The target was the bacterial phage gp6-like head-tail connector protein.

Target sequence: MITLADAKAHLRVEDSAEDTLISGYIDAATEHIEGRVGWRLREPTELTWRLYSNGSDQLWLHQPIGADDVLEVRDSSGDEVDAGDYVSRGYYLLRTDGYRWPLGHAFEVDVVAGYVAGSGRSDLMQACRIIVADLYEQRQDLAQTMAGEGIQPLGQVDRILSRYERVRV

Starting minibinder sequence: SSKEIKLLIKLNKFAKYLRIEDKEKRKEMKKNLIEAIREVELDNEKVVKVAKRLLEKKKNPKKKEVYKIVIKEFQ

The two are predicted to dock like this:
């Protein structure tokens, strides 16, 4: 989700002695956010989604996908839908030329989903930084026995992530 | 791999939008495709392998044309 350099700057860590450990925290934080948001946020990969048309001109995607990252759309017969017949609007594929996606049909959509580290949404990257810092401090606090030293930082994470949960179907 | 995903995206972009009937524009598009693939910095053998896999898998004749161009250029 975030680069190692970004995480280290946030932690105020200058040396490389803990780079593998901090990279592990980035991975853990990213997976936590993915589970809450329902998007792929780690490095880009090819995925196939099976999506059902509601009969409108909008075929809704699981997360925003740019036009170049929509690789192929296939109808229920396995036949390719011409790329000229739709355009990505991020959250959905808009059927062009006054056509609709046939009601009740399933479409397989091949996409590239995910983000290069440091290129994702700013609010999700901030959530990632906060979780990484929490994990890093918990490790240092193993020699420390008292809970309640301060306000839990995950409340800010919950405020950020709640925006995605309200719109998630 | 990351480089293979970048190659896949570039191949798809050219295959998806290849509609050029003008020979000069088609020649320029071919040049741009080859340059874009070289920027990925994959070994030619890996580029050809990916293009051959797509050629076998995909049915669209316009997409197949792009894959054939890549195979011929990078073999």
């Amino acid at each position: 989700m975030i680069t190692l350099a970004d995480a280290k700057a946030h932690l105020r860590v200058e040396d490389s002695a803990e780079d593998t450990l901090i990279s592990g925290y980035i991975d853990a934080a990213t997976e936590h956010i993915e589970g809450r948001v329902g998007w792929r946020l780690r490095e880009p990969t090819e995925l196939t989604w099976r999506l059902y048309s509601n009969g409108s001109d909008q075929l809704w995607l699981h997360q925003p996908i740019g036009a170049d990252d929509v690789l192929e759309v296939r109808d229920s017969s396995g036949d390719e839908v011409d790329a000229g017949d739709y355009v990505s609007r991020g959250y959905y594929l808009l059927r062009t030329d006054g056509y609709r996606w046939p009601l009740g049909h399933a479409f397989e959509v091949d996409v590239v989903a995910g983000y290069v580290a440091g290129s994702g949404r700013s609010d999700l990257m901030q959530a990632c930084r906060i979780i990484v810092a929490d994990l890093y401090e918990q490790r240092q606090d193993l020699a420390q026995t008292m809970a309640g030293e301060g306000i839990q930082p995950l409340g800010q994470v919950d405020r950020i992530l709640s925006r995605y949960e309200r719109v998630r179907v | 791999s990351s480089k293979e995903i970048k190659l896949l995206i570039k191949l798809n972009k050219f295959a998806k939008y290849l509609r050029i009937e003008d020979k000069e524009k088609r020649k320029e598009m071919k040049k741009n495709l080859i340059e874009a693939i070289r920027e990925v910095e994959l070994d030619n053998e890996k580029v050809v392998k990916v293009a051959k896999r797509l050629l076998e898998k995909k049915k669209n004749p316009k997409k197949k044309e792009v894959y054939k161009i890549v195979i011929k250029e990078f073999q």

All structures and outcomes described here were computed, and none was confirmed by experiment.

## Design 1

I5M/N12I/K63R left the binder's predicted hold on the target far looser than that of the starting design, which remained the current lead. In the lead, binder Ile5 rested against target Thr45 and Val112, and binder Asn12 hydrogen-bonded to the backbone of target Val70. Binder Lys63 bonded to the target's Leu71 backbone and formed salt bridges with its Glu72 and Glu80. The variant could not be placed reliably, and no single edit could be blamed.

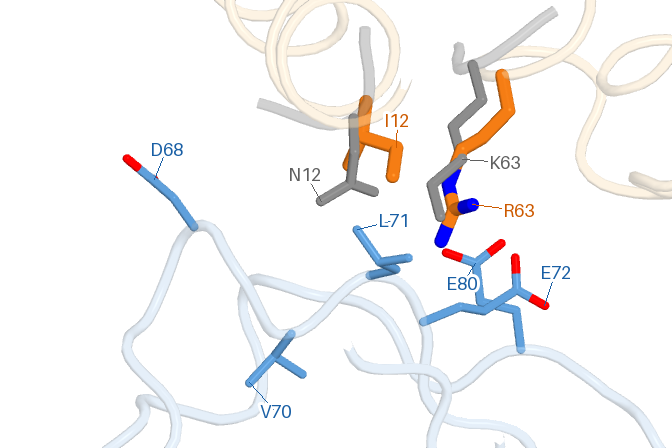
K63R and N12I overlaid on the lead's pose, with old side chains gray, new ones orange, and target Val70, Leu71, Glu72 and Glu80 blue. Here and below, any dashes link polar atoms that lie close in one sampled model; the description keeps to bonds found in a majority of the models.

## Design 2

With N12Q/R19G/K63L, the binder was expected to bind far less avidly than the current lead. Binder Arg19 had only grazed target Asp82, Ala83 and Gly84, but glycine there may have destabilized the first helix. Glutamine lengthened the amide side chain at position 12, and leucine could make none of Lys63's polar bonds. No dependable pose emerged to separate these possibilities.

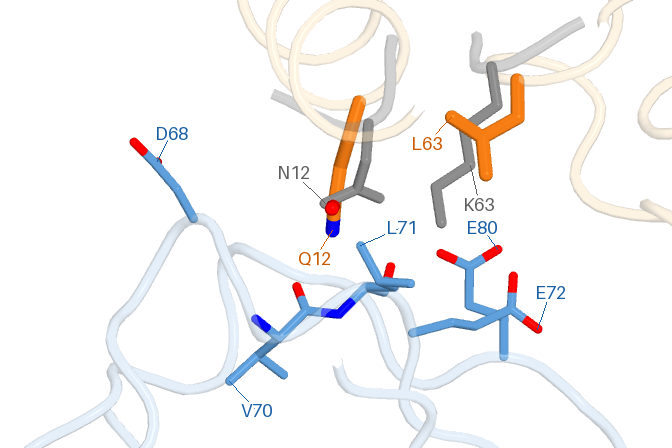
N12Q and K63L overlaid on the lead's pose, near target Val70, Leu71, Glu72 and Glu80.

## Design 3

I5T/K63P modified the binder, and its predicted affinity fell steeply, leaving its placement uncertain. Threonine offered less nonpolar surface to target Thr45 and Val112. Proline removed the charge that had paired with target Glu72 and Glu80, and may also have distorted the binder's fourth helix.

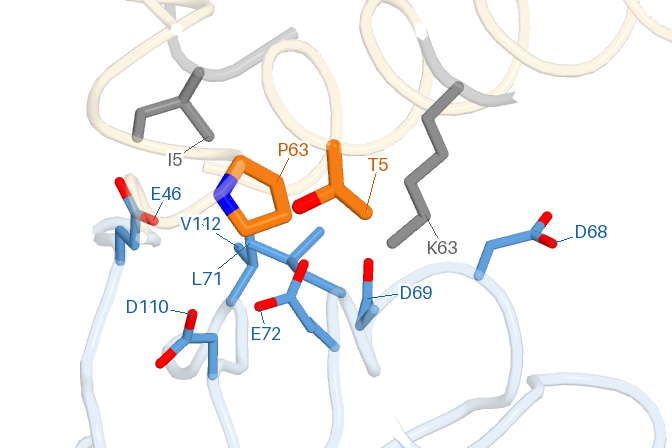
I5T and K63P overlaid on the lead's pose, near target Glu46, Leu71, Glu72 and Val112.

## Design 4

K16H/R19F/K63S produced looser modelled binding than the current lead. Binder Lys16 had hydrogen-bonded to the backbone of target Ala67 and Val70; histidine kept only the packing against target Ala83. Binder Phe19 and Ser63 made no lasting contact.

Elsewhere, binder Lys13 lost its salt bridge to target Asp68, while binder Lys58 picked up Lys63's former bonds to target Leu71 and Glu80. That replacement apparently fell short of the combined losses.

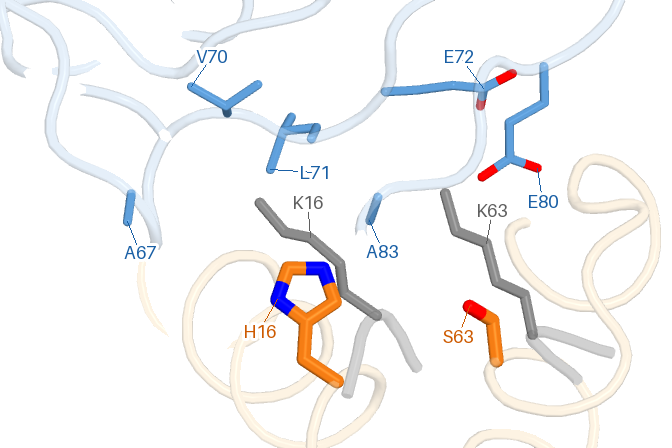
K16H and K63S beside target Ala67, Val70, Leu71, Glu72, Glu80 and Ala83.

## Design 5

K13A/N60E rendered the binder far less potent at binding in the prediction, with no trustworthy pose. Alanine removed binder Lys13's salt bridge to target Asp68. Asn60, in a binder loop, had hydrogen-bonded to target Glu80, which a glutamate would tend to repel. Both edits plausibly worsened the match to this acidic surface.

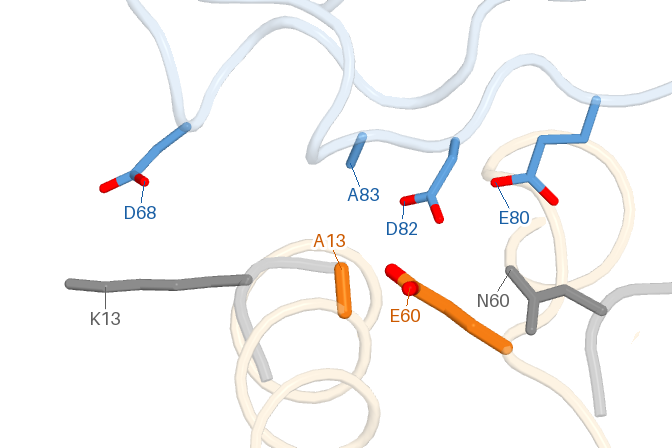
K13A and N60E overlaid on the lead's pose, near target Asp68 and Glu80.

## Design 6

Variant I5N/K13H had a computed affinity far below the current lead's, and its position was unresolved. Asparagine put a polar amide where binder Ile5 had met target Thr45 and Val112. Histidine, shorter than lysine and mostly neutral, was probably a poorer partner for target Asp68.

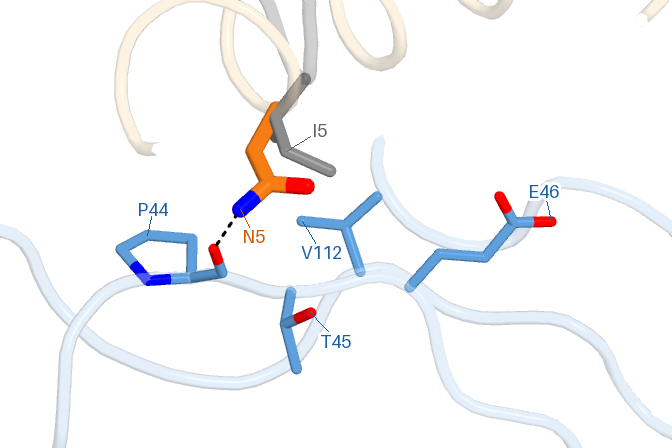
I5N beside target Pro44, Thr45, Glu46 and Val112.

## Design 7

N12K left the predicted hold looser than the current lead's. Binder Asn12 had bonded to the target's Val70 backbone while lying against its Leu71. The lysine variant gave no reliable contacts to inspect, but this lone edit suggested that a compact amide suited the spot better than a long cation, despite the acidic surroundings.

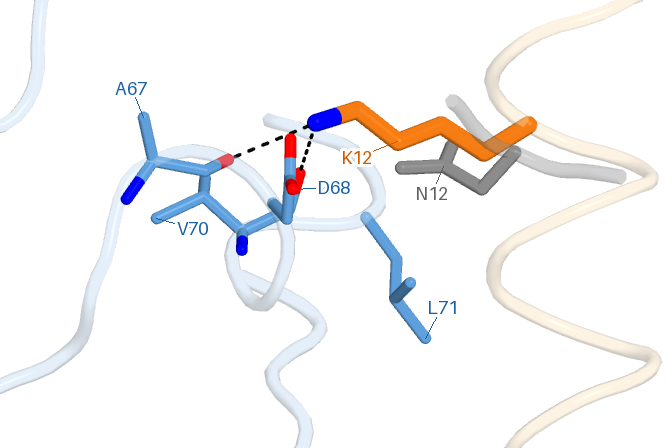
N12K beside target Ala67, Asp68, Val70 and Leu71.

## Design 8

With K13A alone, the binder was expected to bind less avidly, and its pose became doubtful. Alanine lacked the reach and charge that binder Lys13 had offered target Asp68. The drop was smaller than in design 5, suggesting that N60E had added harm of its own there.

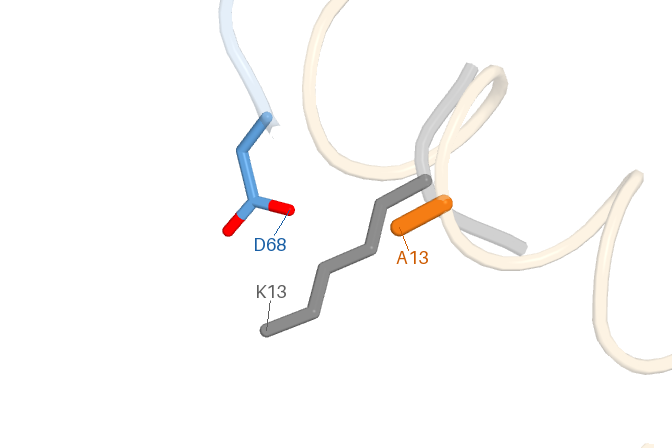
K13A beside target Asp68.

## Design 9

L8K/K16W/K59E altered the binder, and its computed affinity fell sharply, with no convincing placement. Lysine put a charge where binder Leu8 had lain against target Glu46 and Leu71, and bulky tryptophan replaced the amine that had reached the target backbone. Binder Lys59 had merely brushed target Gly78 and Asp79, though glutamate there risked repulsion. Any of these could have contributed.

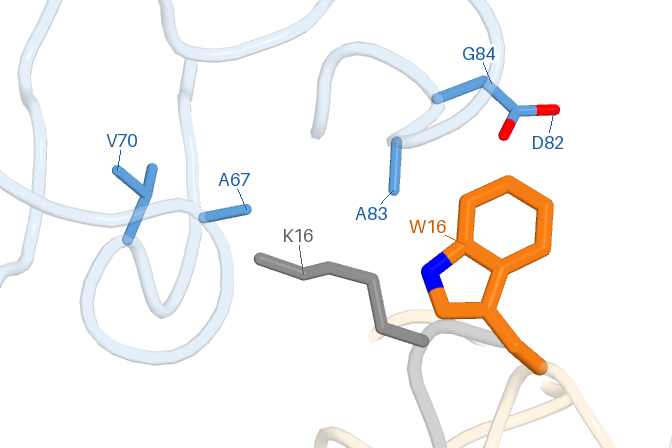
K16W overlaid on the lead's pose, near target Ala67, Val70 and Ala83.

## Design 10

I5Y/N12Q/K13N produced much looser predicted binding than the current lead, still the starting design. Along the binder's first helix, the edits put a large ring opposite target Val112, lengthened the amide facing target Val70 and removed the charge facing target Asp68. The pose was too uncertain to show which mattered most.

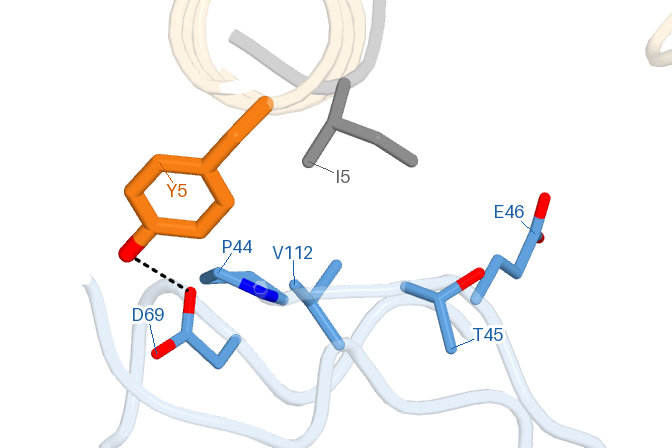
I5Y beside target Pro44, Thr45, Glu46 and Val112.

## Design 11

L8V was predicted to render the binder more potent at binding, and this design became the current lead. Valine kept leucine's contacts with target Glu46 and Leu71. Meanwhile, binder Ile5 gained packing against target Pro44, and binder Asn12 gained a hydrogen bond to the backbone of target Leu71. A side chain branched nearer the backbone may have let the helix settle better, so that its neighbours benefited.

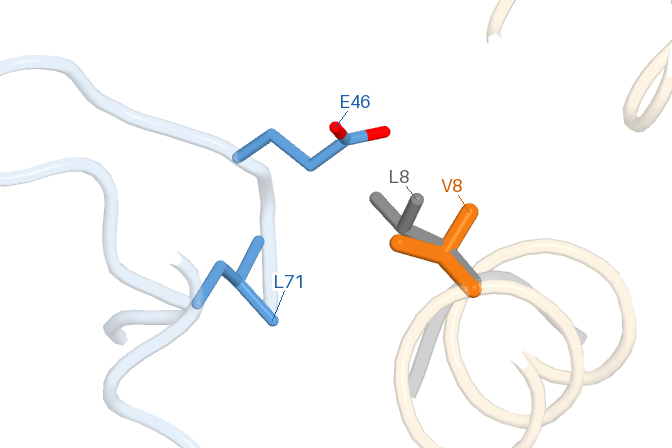
L8V beside target Glu46 and Leu71.

## Design 12

Variant K27E/K58Y showed increased computed affinity, and both edits joined L8V in the current lead. Binder Lys58 had formed salt bridges with target Glu72 and Asp110, but sat near the like charge of target Arg74. Tyrosine lay against Glu72 and hydrogen-bonded to Asp110, plausibly keeping both partners without that repulsion. Binder position 27, in the second helix, had no stable target contact before or after, although its share was not isolated.

Binder Asn12 traded its backbone bond with target Leu71 for bonds with target Asp68 and Val70. Binder Lys16 lost contact with target Ala83, and binder Arg19 lost a salt bridge to target Asp82.

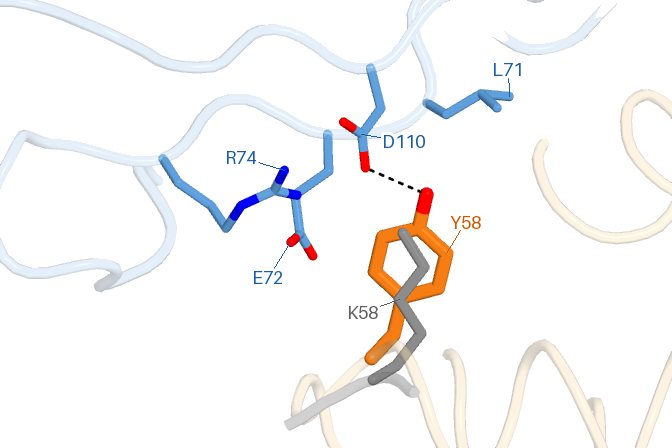
K58Y beside target Leu71, Glu72, Arg74 and Asp110.

## Design 13

K63H left the modelled hold looser, and the edit was dropped. Binder Lys63 had bonded to the target's Leu71 backbone and paired with its Glu72, whereas histidine only skimmed its Glu80. Binder Asn12 switched its backbone bonding back to target Leu71, and binder Lys16 regained target Ala83. Changed alone this time, position 63 appeared to depend on lysine's long, charged side chain.

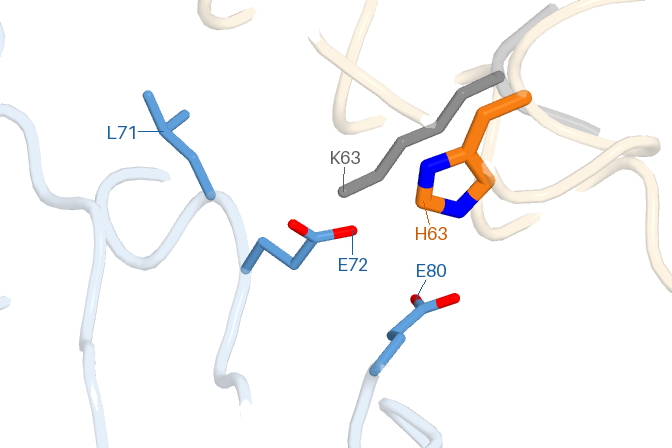
K63H beside target Leu71, Glu72 and Glu80.

## Design 14

With N12I/R53W, the binder was expected to bind far less avidly than the current lead, and no credible pose remained. Isoleucine's side chain could not replace binder Asn12's hydrogen bonds to the backbone of target Asp68 and Val70. Tryptophan removed the salt bridge from Arg53, in the binder's third helix, to target Glu46. Either loss could have mattered.

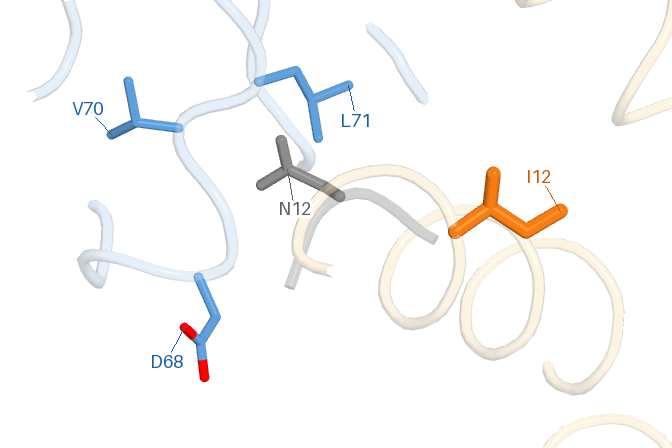
N12I overlaid on the lead's pose, near target Asp68, Val70 and Leu71.

## Design 15

K23E/L33A/K46E modified the binder, and its predicted affinity rose, making this design the current lead. None of these positions, in the binder's second and third helices, touched the target consistently before or after. New salt bridges appeared elsewhere, from binder Lys16 to target Asp68 and from binder Arg19 to target Asp82. The effect was presumably indirect, and the contacts did not reveal how it arose or from which edit.

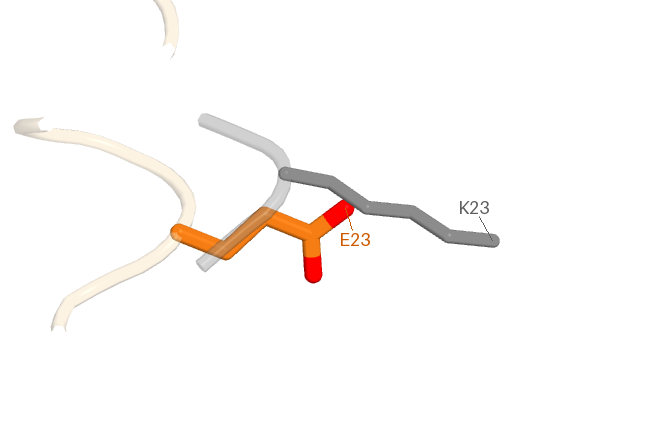
K23E, with the previous binder overlaid on the new pose and no target residue close enough to draw.

## Design 16

V8I produced about equivalent predicted binding, so the current lead kept Val8. Isoleucine touched target Glu46 and Leu71 just as valine had. Both branch at the beta carbon, unlike leucine, which suggested that shape mattered more than size here.

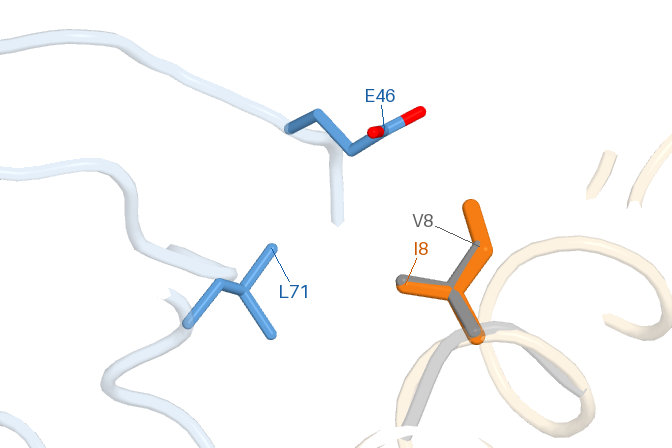
V8I beside target Glu46 and Leu71.

## What the predictions favored

The best design overall was design 15, carrying L8V/K23E/K27E/L33A/K46E/K58Y. It had a confidently modelled interface and was predicted to bind far better than the start.

Final sequence: SSKEIKLVIKLNKFAKYLRIEDEEKREEMKKNAIEAIREVELDNEEVVKVAKRLLEKYKNPKKKEVYKIVIKEFQ

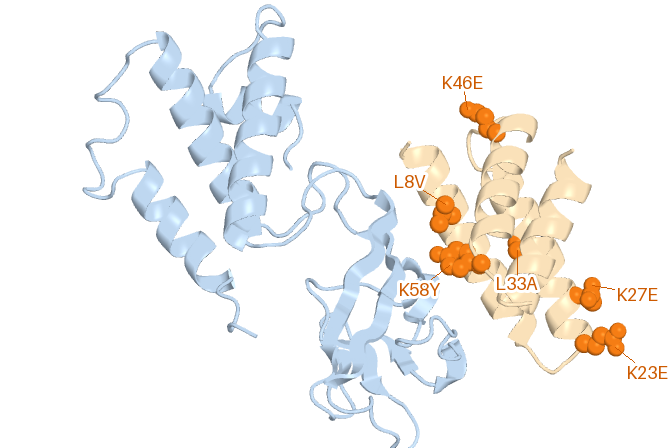
The final complex, with the target pale blue, the binder pale orange and side chains that differ from the start as orange spheres.

The predictions favored a small nonpolar patch on the binder's first helix, where Ile5, Val8 and Ile9 covered target Pro44, Thr45, Glu46, Leu71 and Val112. Valine or isoleucine served best at position 8. Further along, they favored side chains that bonded to the target's backbone: the short amide of Asn12 and the long amine of Lys16.

Positive binder residues met the target's acids: Lys13 and Lys16 at Asp68, Arg19 at Asp82, Arg53 at Glu46, Lys57 at Asp110 and Lys63 at Glu72. Neutral hydrogen-bonding groups completed the interface, with binder Asn60 at target Glu80 and binder Tyr58 replacing a lysine near target Arg74.

Single edits argued most directly against replacing binder Asn12, Lys13 or Lys63. Combined edits also cautioned against polar or bulky residues at position 5, aromatic rings at 16 or 53, and glycine or proline in the contacting helices. Added glutamates appeared in improved designs only away from the interface, so the predictions favored keeping them off the face that met this acidic target.